# Tracing the interface of a minibinder with Se109

The surface of Se109 that this binder covers runs along the target's N-terminal strand, takes in the neighboring strands and loops, and reaches an aromatic patch on its C-terminal helix. Se109 is an Alphabaculovirus protein, and the sequence used here may be one domain of it.

Target sequence: MFAFEHKLSGIFVTVYFDTQRFYFDYEDLTILIKYFGGKVCDKRKLQKLSKWKCLNLTKTLRLLRCYTKSYHVKKFIIDSICPVLINFKR

Starting binder, a 92-residue minibinder: SAEEFKKILEEILAELYDGSLDKEEISRQADRSLEIARASILSDSDAYAVYLPYSFKGLSDEKKEKKLKRAARRLRKAFKKFRKSVEEELKQ

Computed backbone of the complex, before any changes:
Amino acid sequence: MFAFEHKLSGIFVTVYFDTQRFYFDYEDLTILIKYFGGKVCDKRKLQKLSKWKCLNLTKTLRLLRCYTKSYHVKKFIIDSICPVLINFKR
Amino acid sequence: SAEEFKKILEEILAELYDGSLDKEEISRQADRSLEIARASILSDSDAYAVYLPYSFKGLSDEKKEKKLKRAARRLRKAFKKFRKSVEEELKQ
């Protein structure tokens, strides 16, 4: 299990590991998206995702498409979180 | 301090493993977590990274989910204190 603190906001994103895959905490992701001023822009797709407590990377990227202004969170995940997770698996 | 953070890491690991990991291994895993956390504080990344060496199968087990969420909250709280103490030392 990892916790990643976004340095500017102080908001954490928790990442769970089940020995094969990494799962992002749904609530933590939504808090960080809202910090950057994200607003829901696809309620239908969001409702399907919101029933999950944790999202794999693919579903996390789909979640970001459900919000406006999600670019900074996407960049944070891809540039700051994913490299750490990839190196951990090695 | 690093000692306080390591003690909290050991407590969290002991609770999660519930006696299935001996004290010496808990200490080694806590040291690894401390090393990763310290390195992330010193990095140029947009993220501080904190690792807790615990993995699980499935999130459908409600008891395991509650334990993991509680552990995540404790880890985040402890790391914030540790990070602030490291940043304070760097100011001196």

Every complex described here is a computed model, and every binding outcome is a prediction, not a measurement.

In the starting design, the binder's strand pairs with the target's through backbone hydrogen bonds to target M1, A3 and E5. The binder loop before the strand holds target K7, the loop after it meets target Y16 and F17, and the binder's third helix lies over target M1 and F12. Each step modifies the current lead, the best design so far.

## Step 1: A49V

The A49V variant is predicted to bind more strongly than the starting design. Position 49 lies in the binder's strand, where alanine reaches only target F4. Valine keeps that contact and adds target F2 and V84, while binder S40 gains a hydrogen bond to the backbone of target K7. Valine's branched side chain suits a strand and probably fills this hydrophobic patch more completely. The variant becomes the current lead.

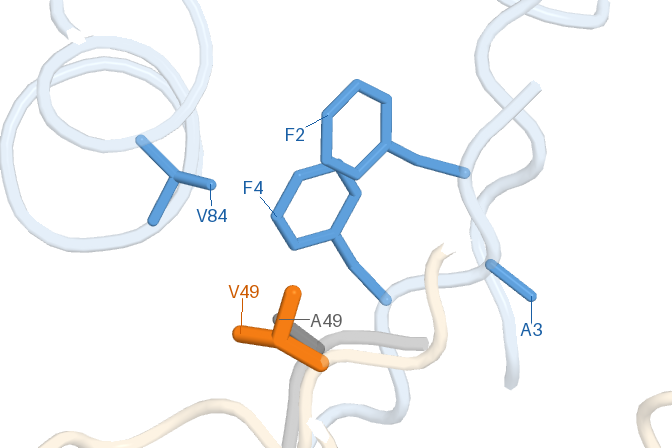
A49V beside target F2, A3, F4 and V84, with the old side chain in gray, the new one in orange and target residues in blue. These views use one predicted model apiece and draw its polar contacts as dashes; the discussion ignores those that don't recur across predictions.

## Step 2: S55Q and R76K

Together, S55Q and R76K are likely beneficial for binding. In the loop after the strand, glutamine keeps serine's contact with target F17 and extends to target T19. In the third helix, lysine gives up arginine's salt bridge to target D28, but stays against target F12, adds target A3 and hydrogen-bonds to target T14. Either set of new contacts could supply the gain. Both substitutions are carried forward.

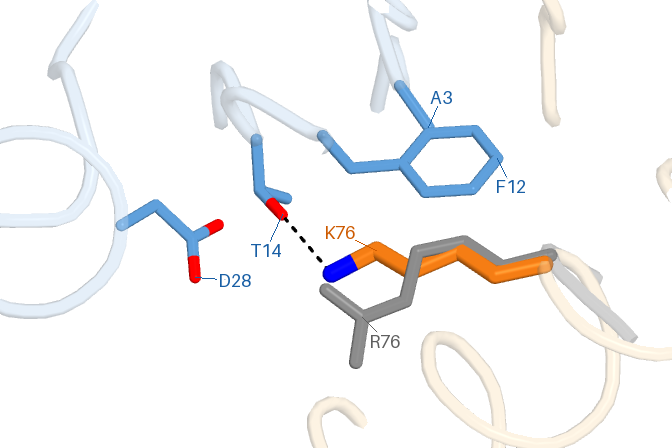
R76K with target A3, F12, T14 and D28.

## Step 3: D31S

When D31S is modeled, the stability of the complex is essentially unaffected. Neither aspartate nor serine at this position in the second helix makes a steady contact with the target, so the lost charge appears to matter little. The current lead stays.

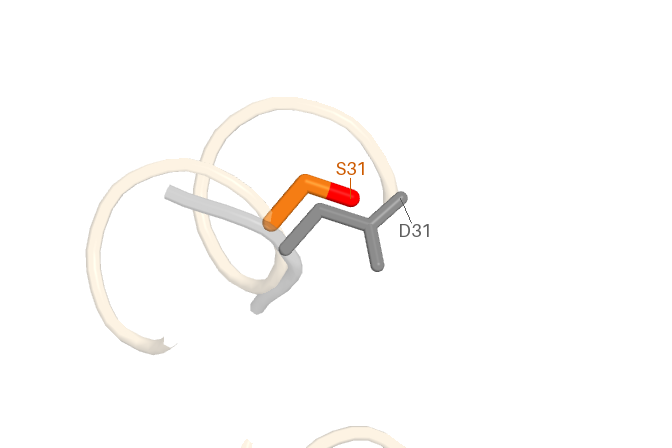
D31S, with no target residue close enough to draw.

## Step 4: L52Y and F79R

It would seem that L52Y with F79R leaves predicted affinity far lower. In the current lead, strand residue L52 rests against target M1 and pairs with its backbone, while F79 in the third helix only grazes target E5 and F12. The variant cannot be placed on the target with confidence, so its contacts are unknown. A bulky tyrosine might disturb the strand pairing, or a charged arginine might upset the packing of the helix. Neither is kept.

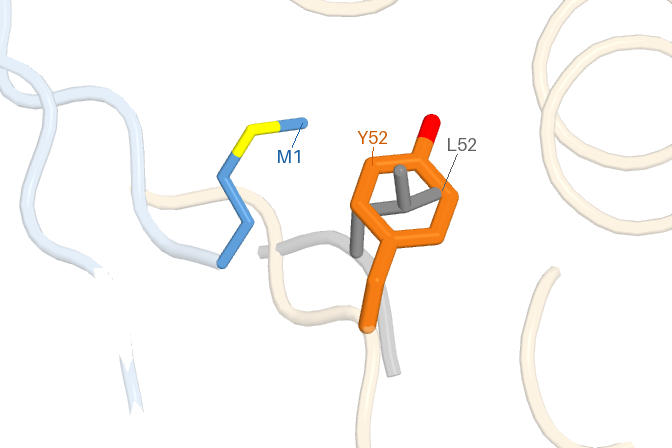
L52Y with target M1.

## Step 5: A47N

Binding-wise, the A47N variant is predicted to be severely impaired. At the start of the binder's strand, asparagine touches target F76 just as alanine does. Elsewhere, binder V49 loses target F2, L68 loses target M1 and S40 loses its bond to target K7, despite new contacts from binder F56 and E65. A larger, polar amide may fit poorly against the aromatic ring and shift the whole strand. Alanine stays.

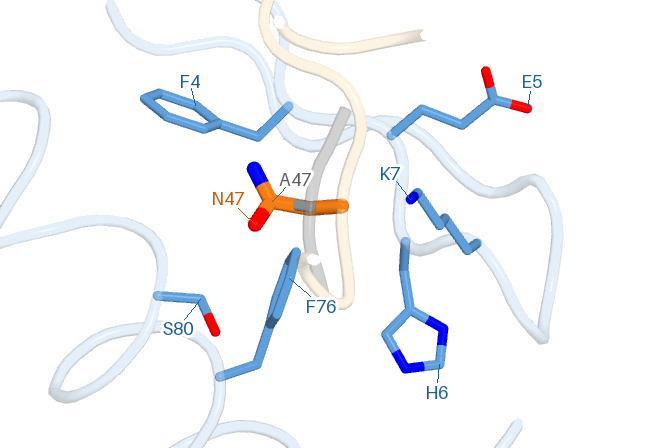
A47N among target F4, E5, H6, K7, F76 and S80.

## Step 6: Y48W and Y51W

The computed affinity conferred by Y48W and Y51W trails that of the current lead. Both strand positions keep their partners: target E5 and K7 for residue 48, and target F2 and F88 for residue 51. Binder V50 and K76 gain contacts, but binder S40, D46 and V49 lose theirs with target K7, F76 and F2, respectively. The larger rings reach nothing new and may unsettle their neighbors. Both tyrosines are retained.

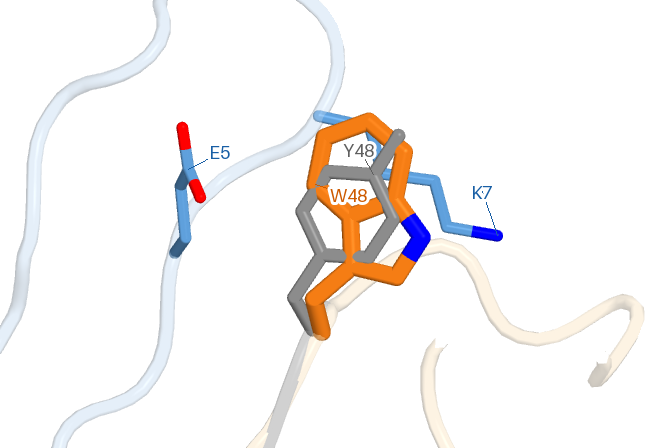
Y48W with target E5 and K7.

## Step 7: R32A

The R32A variant is expected to bind less strongly than the current lead. From the second helix, arginine lies against target F88, whereas alanine makes no steady contact. Arginine's long chain and flat, charged tip both pair well with aromatic rings, and losing that cover plausibly explains the decline. R32 stays.

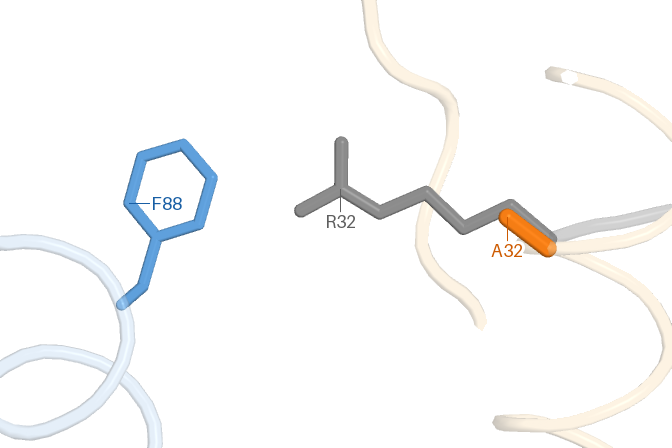
R32A with target F88.

## Step 8: Y48W and L75V

Relative to the current lead, Y48W with L75V is likely very detrimental to binding. Tryptophan again keeps tyrosine's contacts with target E5 and K7, and again binder S40 and V49 lose target K7 and F2. In the third helix, shortening L75 to valine removes a faint contact with target M1. Valine is also a poorer helix former, which could explain why the drop exceeds that in step 6, though neither substitution is tested alone. The pair is dropped.

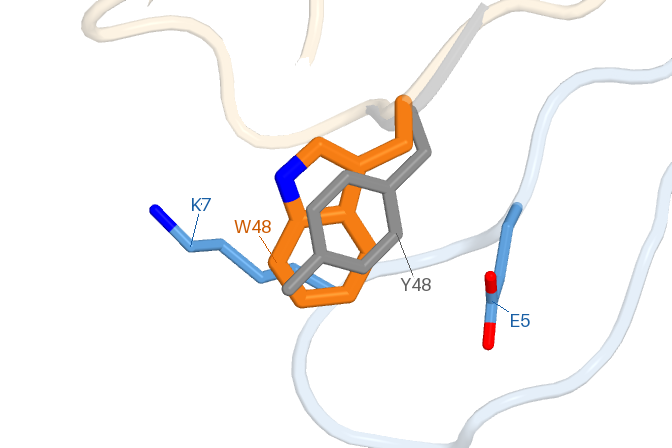
Y48W beside target E5 and K7.

## Step 9: V49L and E65D

When V49L and E65D are modeled together, the complex is destabilized. Leucine in the strand still contacts target F2 and F4 but misses target V84, and binder S40 loses its bond to target K7. In the third helix, aspartate preserves glutamate's salt bridge to target K53. The contacts point toward a poorer fit for leucine, although this pair alone cannot establish that. The current lead stays.

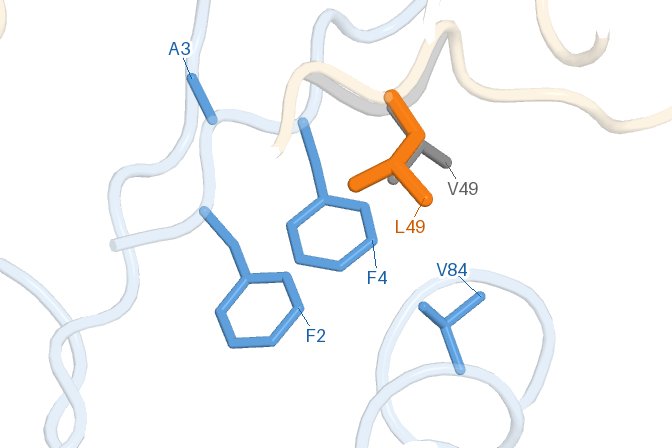
V49L with target F2, A3, F4 and V84.

## Step 10: A47W and K69M

A47W with K69M would seem to leave affinity lower in the prediction. Where alanine meets only target F76, tryptophan also touches target F4, E5, H6, V13 and L32. In the third helix, residue 69 trades a marginal contact with target Y16 for packing against target K53. Binder F56 and L75 gain contacts too, yet V49 loses target F2 and V84, and S40 loses target K7. The large ring may wedge the strand out of its seat, so a longer contact list need not mean a better fit. The pair is not kept.

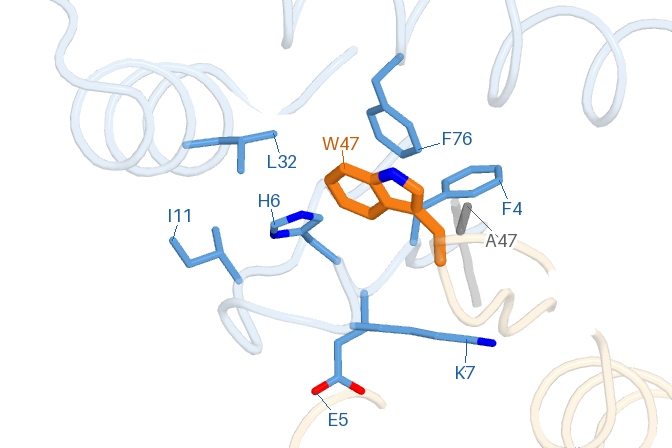
A47W among target F4, E5, H6, K7, I11, L32 and F76.

## Step 11: E65D

In terms of predicted binding, the E65D variant is about unchanged. The shorter acidic side chain still forms the salt bridge from the third helix to target K53. This neutral result suggests that V49L causes the loss in step 9. The current lead keeps E65.

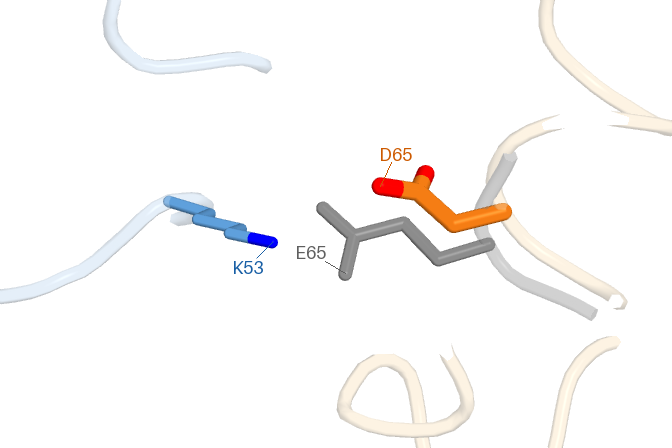
E65D with target K53.

## Step 12: I41V

The modeled affinity conferred by I41V roughly equals that of the current lead. Isoleucine in the second helix only brushes target K7, and the shorter valine has no steady target contact. So marginal a contact seems dispensable, but nothing is gained and I41 stays.

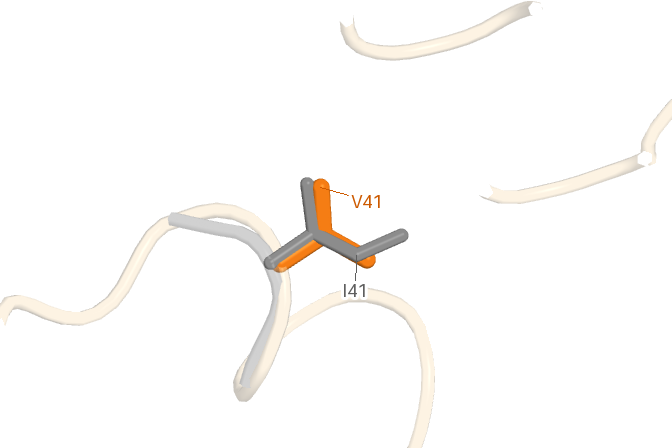
I41V, with no target residue near enough to show.

## Step 13: L59P and K69M

The variant carrying L59P and K69M is predicted to bind more strongly than the current lead. Position 59, in the loop before the third helix, has no steady target contact as either leucine or proline. Residue 69 skims target Y16 both before and after. The contacts therefore do not explain the gain. Proline may stiffen the loop, or methionine may help by removing a positive charge near target K53. Both substitutions enter the new current lead.

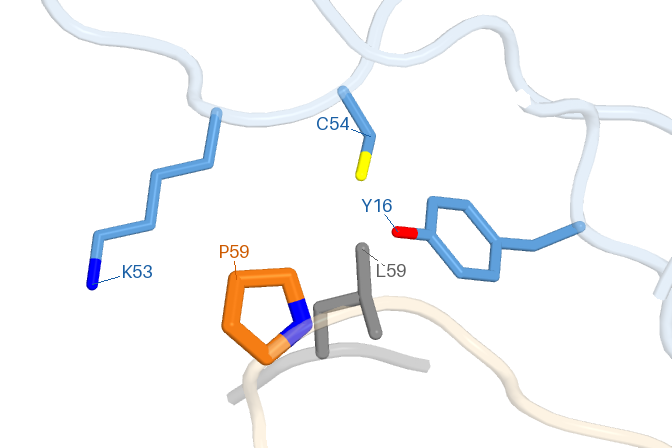
L59P with target Y16, K53 and C54.

## Step 14: D44P and Y51R

D44P with Y51R is likely detrimental to binding. In the loop before the strand, proline lightly touches target K7, where aspartate has no steady contact. Arginine at strand position 51 keeps target F2 and F88 but loses target F17. Binder M69, L75 and K76 gain interactions, while V49 loses target F2 and V84 and S40 loses target K7. Proline could distort the loop that holds that lysine, or arginine could cover the aromatic patch less well. Neither is carried forward.

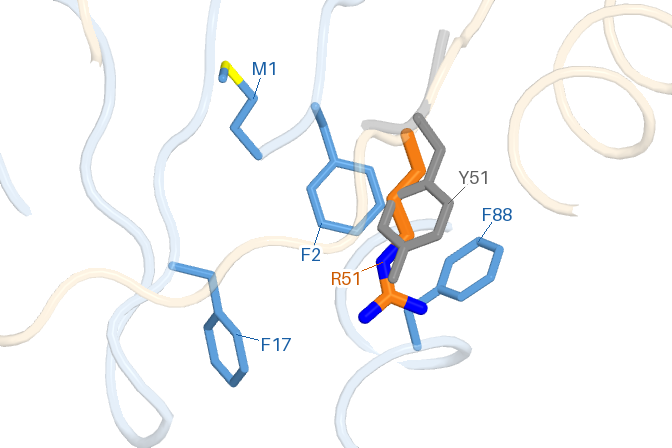
Y51R with target M1, F2, F17 and F88.

## Step 15: S45A and P59K

When S45A and P59K are modeled, the complex is strongly destabilized. Loop residue 45 still hydrogen-bonds to target K7 as alanine, so that bond does not need the hydroxyl, and residue 59 remains away from the target. Binder E65 and K76 gain salt bridges and F56 gains target D18, but S40, D46 and Y51 lose target K7, F76 and F17, respectively. The substituted residues' own contacts do not account for so large a fall; serine or proline may help hold its loop in shape. Both stay.

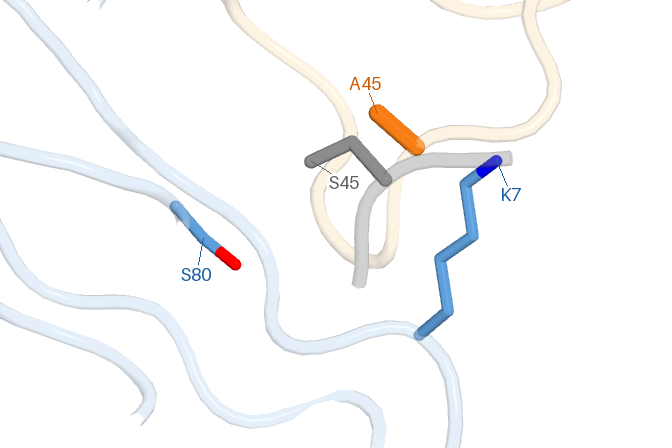
S45A with target K7 and S80.

## Step 16: Y51R and E65M

It would seem that Y51R with E65M leaves predicted affinity about where it was. Arginine again keeps target F2 and F88 without F17, and binder V49 and S40 lose the same contacts as in step 14. In the third helix, methionine replaces a faint contact with target K53 by packing against target Y16 and C54, and binder F56 gains target F17, D18 and Y23. This new packing may offset a cost of arginine, or arginine may be tolerated and D44P responsible for the earlier loss. The current lead stays.

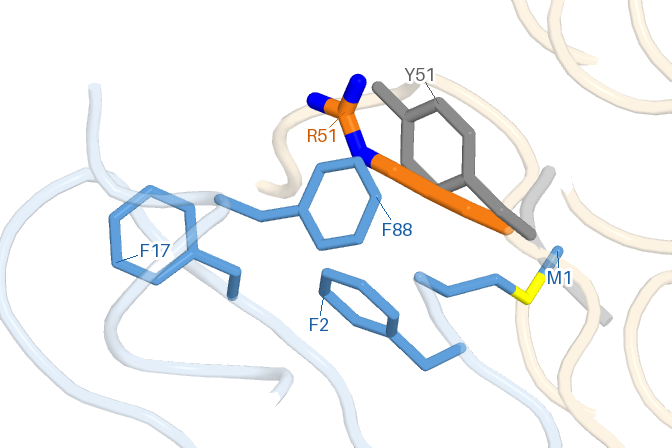
Y51R beside target M1, F2, F17 and F88.

## Step 17: Q29L and F56I

Binding-wise, the variant with Q29L and F56I is predicted to be impaired. Position 29 in the second helix makes no steady target contact in either form. Loop residue 56 keeps its backbone bond to target F17, but isoleucine touches target D18 in place of Y16. Binder K76, F79 and K80 gain interactions, while S40, V49 and Y51 lose target K7, F2 and F17, respectively. Losing the aromatic packing on target Y16 is a plausible cause, though Q29L may contribute. The pair is dropped.

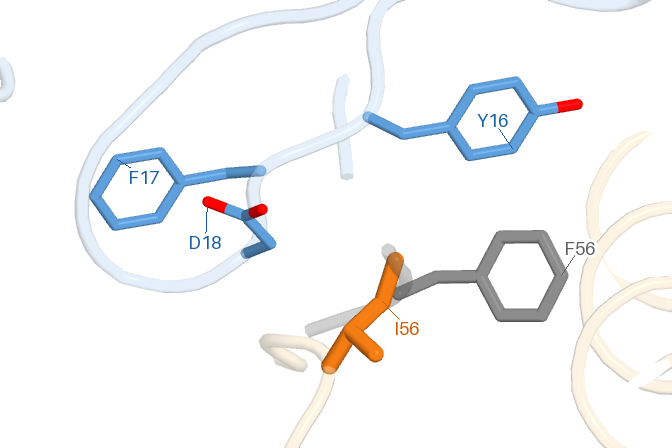
F56I with target Y16, F17 and D18.

## The resulting design

The best design overall is the one from step 13, carrying A49V, S55Q, L59P, K69M and R76K. It is predicted to bind far better than the starting design, and its interface is modeled with confidence.

Final binder: SAEEFKKILEEILAELYDGSLDKEEISRQADRSLEIARASILSDSDAYVVYLPYQFKGPSDEKKEKKLMRAARRLKKAFKKFRKSVEEELKQ

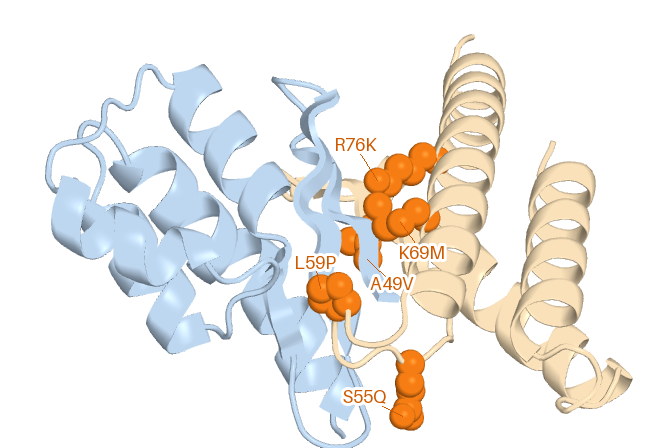
The whole final complex, with the target in pale blue, the binder in pale orange and side chains that differ from the start as orange spheres.

## What Se109 wants from a binder

The predictions favor a binder strand paired with the target's N-terminal strand, preceded by a loop that hydrogen-bonds to target K7. Side-chain shape matters here: a small alanine at binder position 47 against target F76, and valine at 49 against target F2, F4 and V84. Alanine and leucine both appear less suitable at 49.

Around that strand, the models favor a long side chain such as binder R32 over target F88. The best design also keeps binder Y48 against target E5 and K7, Y51 against the aromatic patch, L52, L68 and A72 around target M1, and F56 against target Y16. Binder Q55 with K76, and P59 with M69, are favored as pairs, without separate credit. Binder positions 31, 41 and 65 tolerate the small changes tried.

The predictions argue against asparagine at binder position 47 and against trimming R32. They also disfavor the combinations that put larger aromatics at 47, 48, 51 or 52, shorten L75, replace F56, or alter the loop at 44 or 45, though the individual costs remain unresolved. Extra contacts and salt bridges often accompany weaker predicted binding, so the models favor a well-seated strand over simply touching more of the target.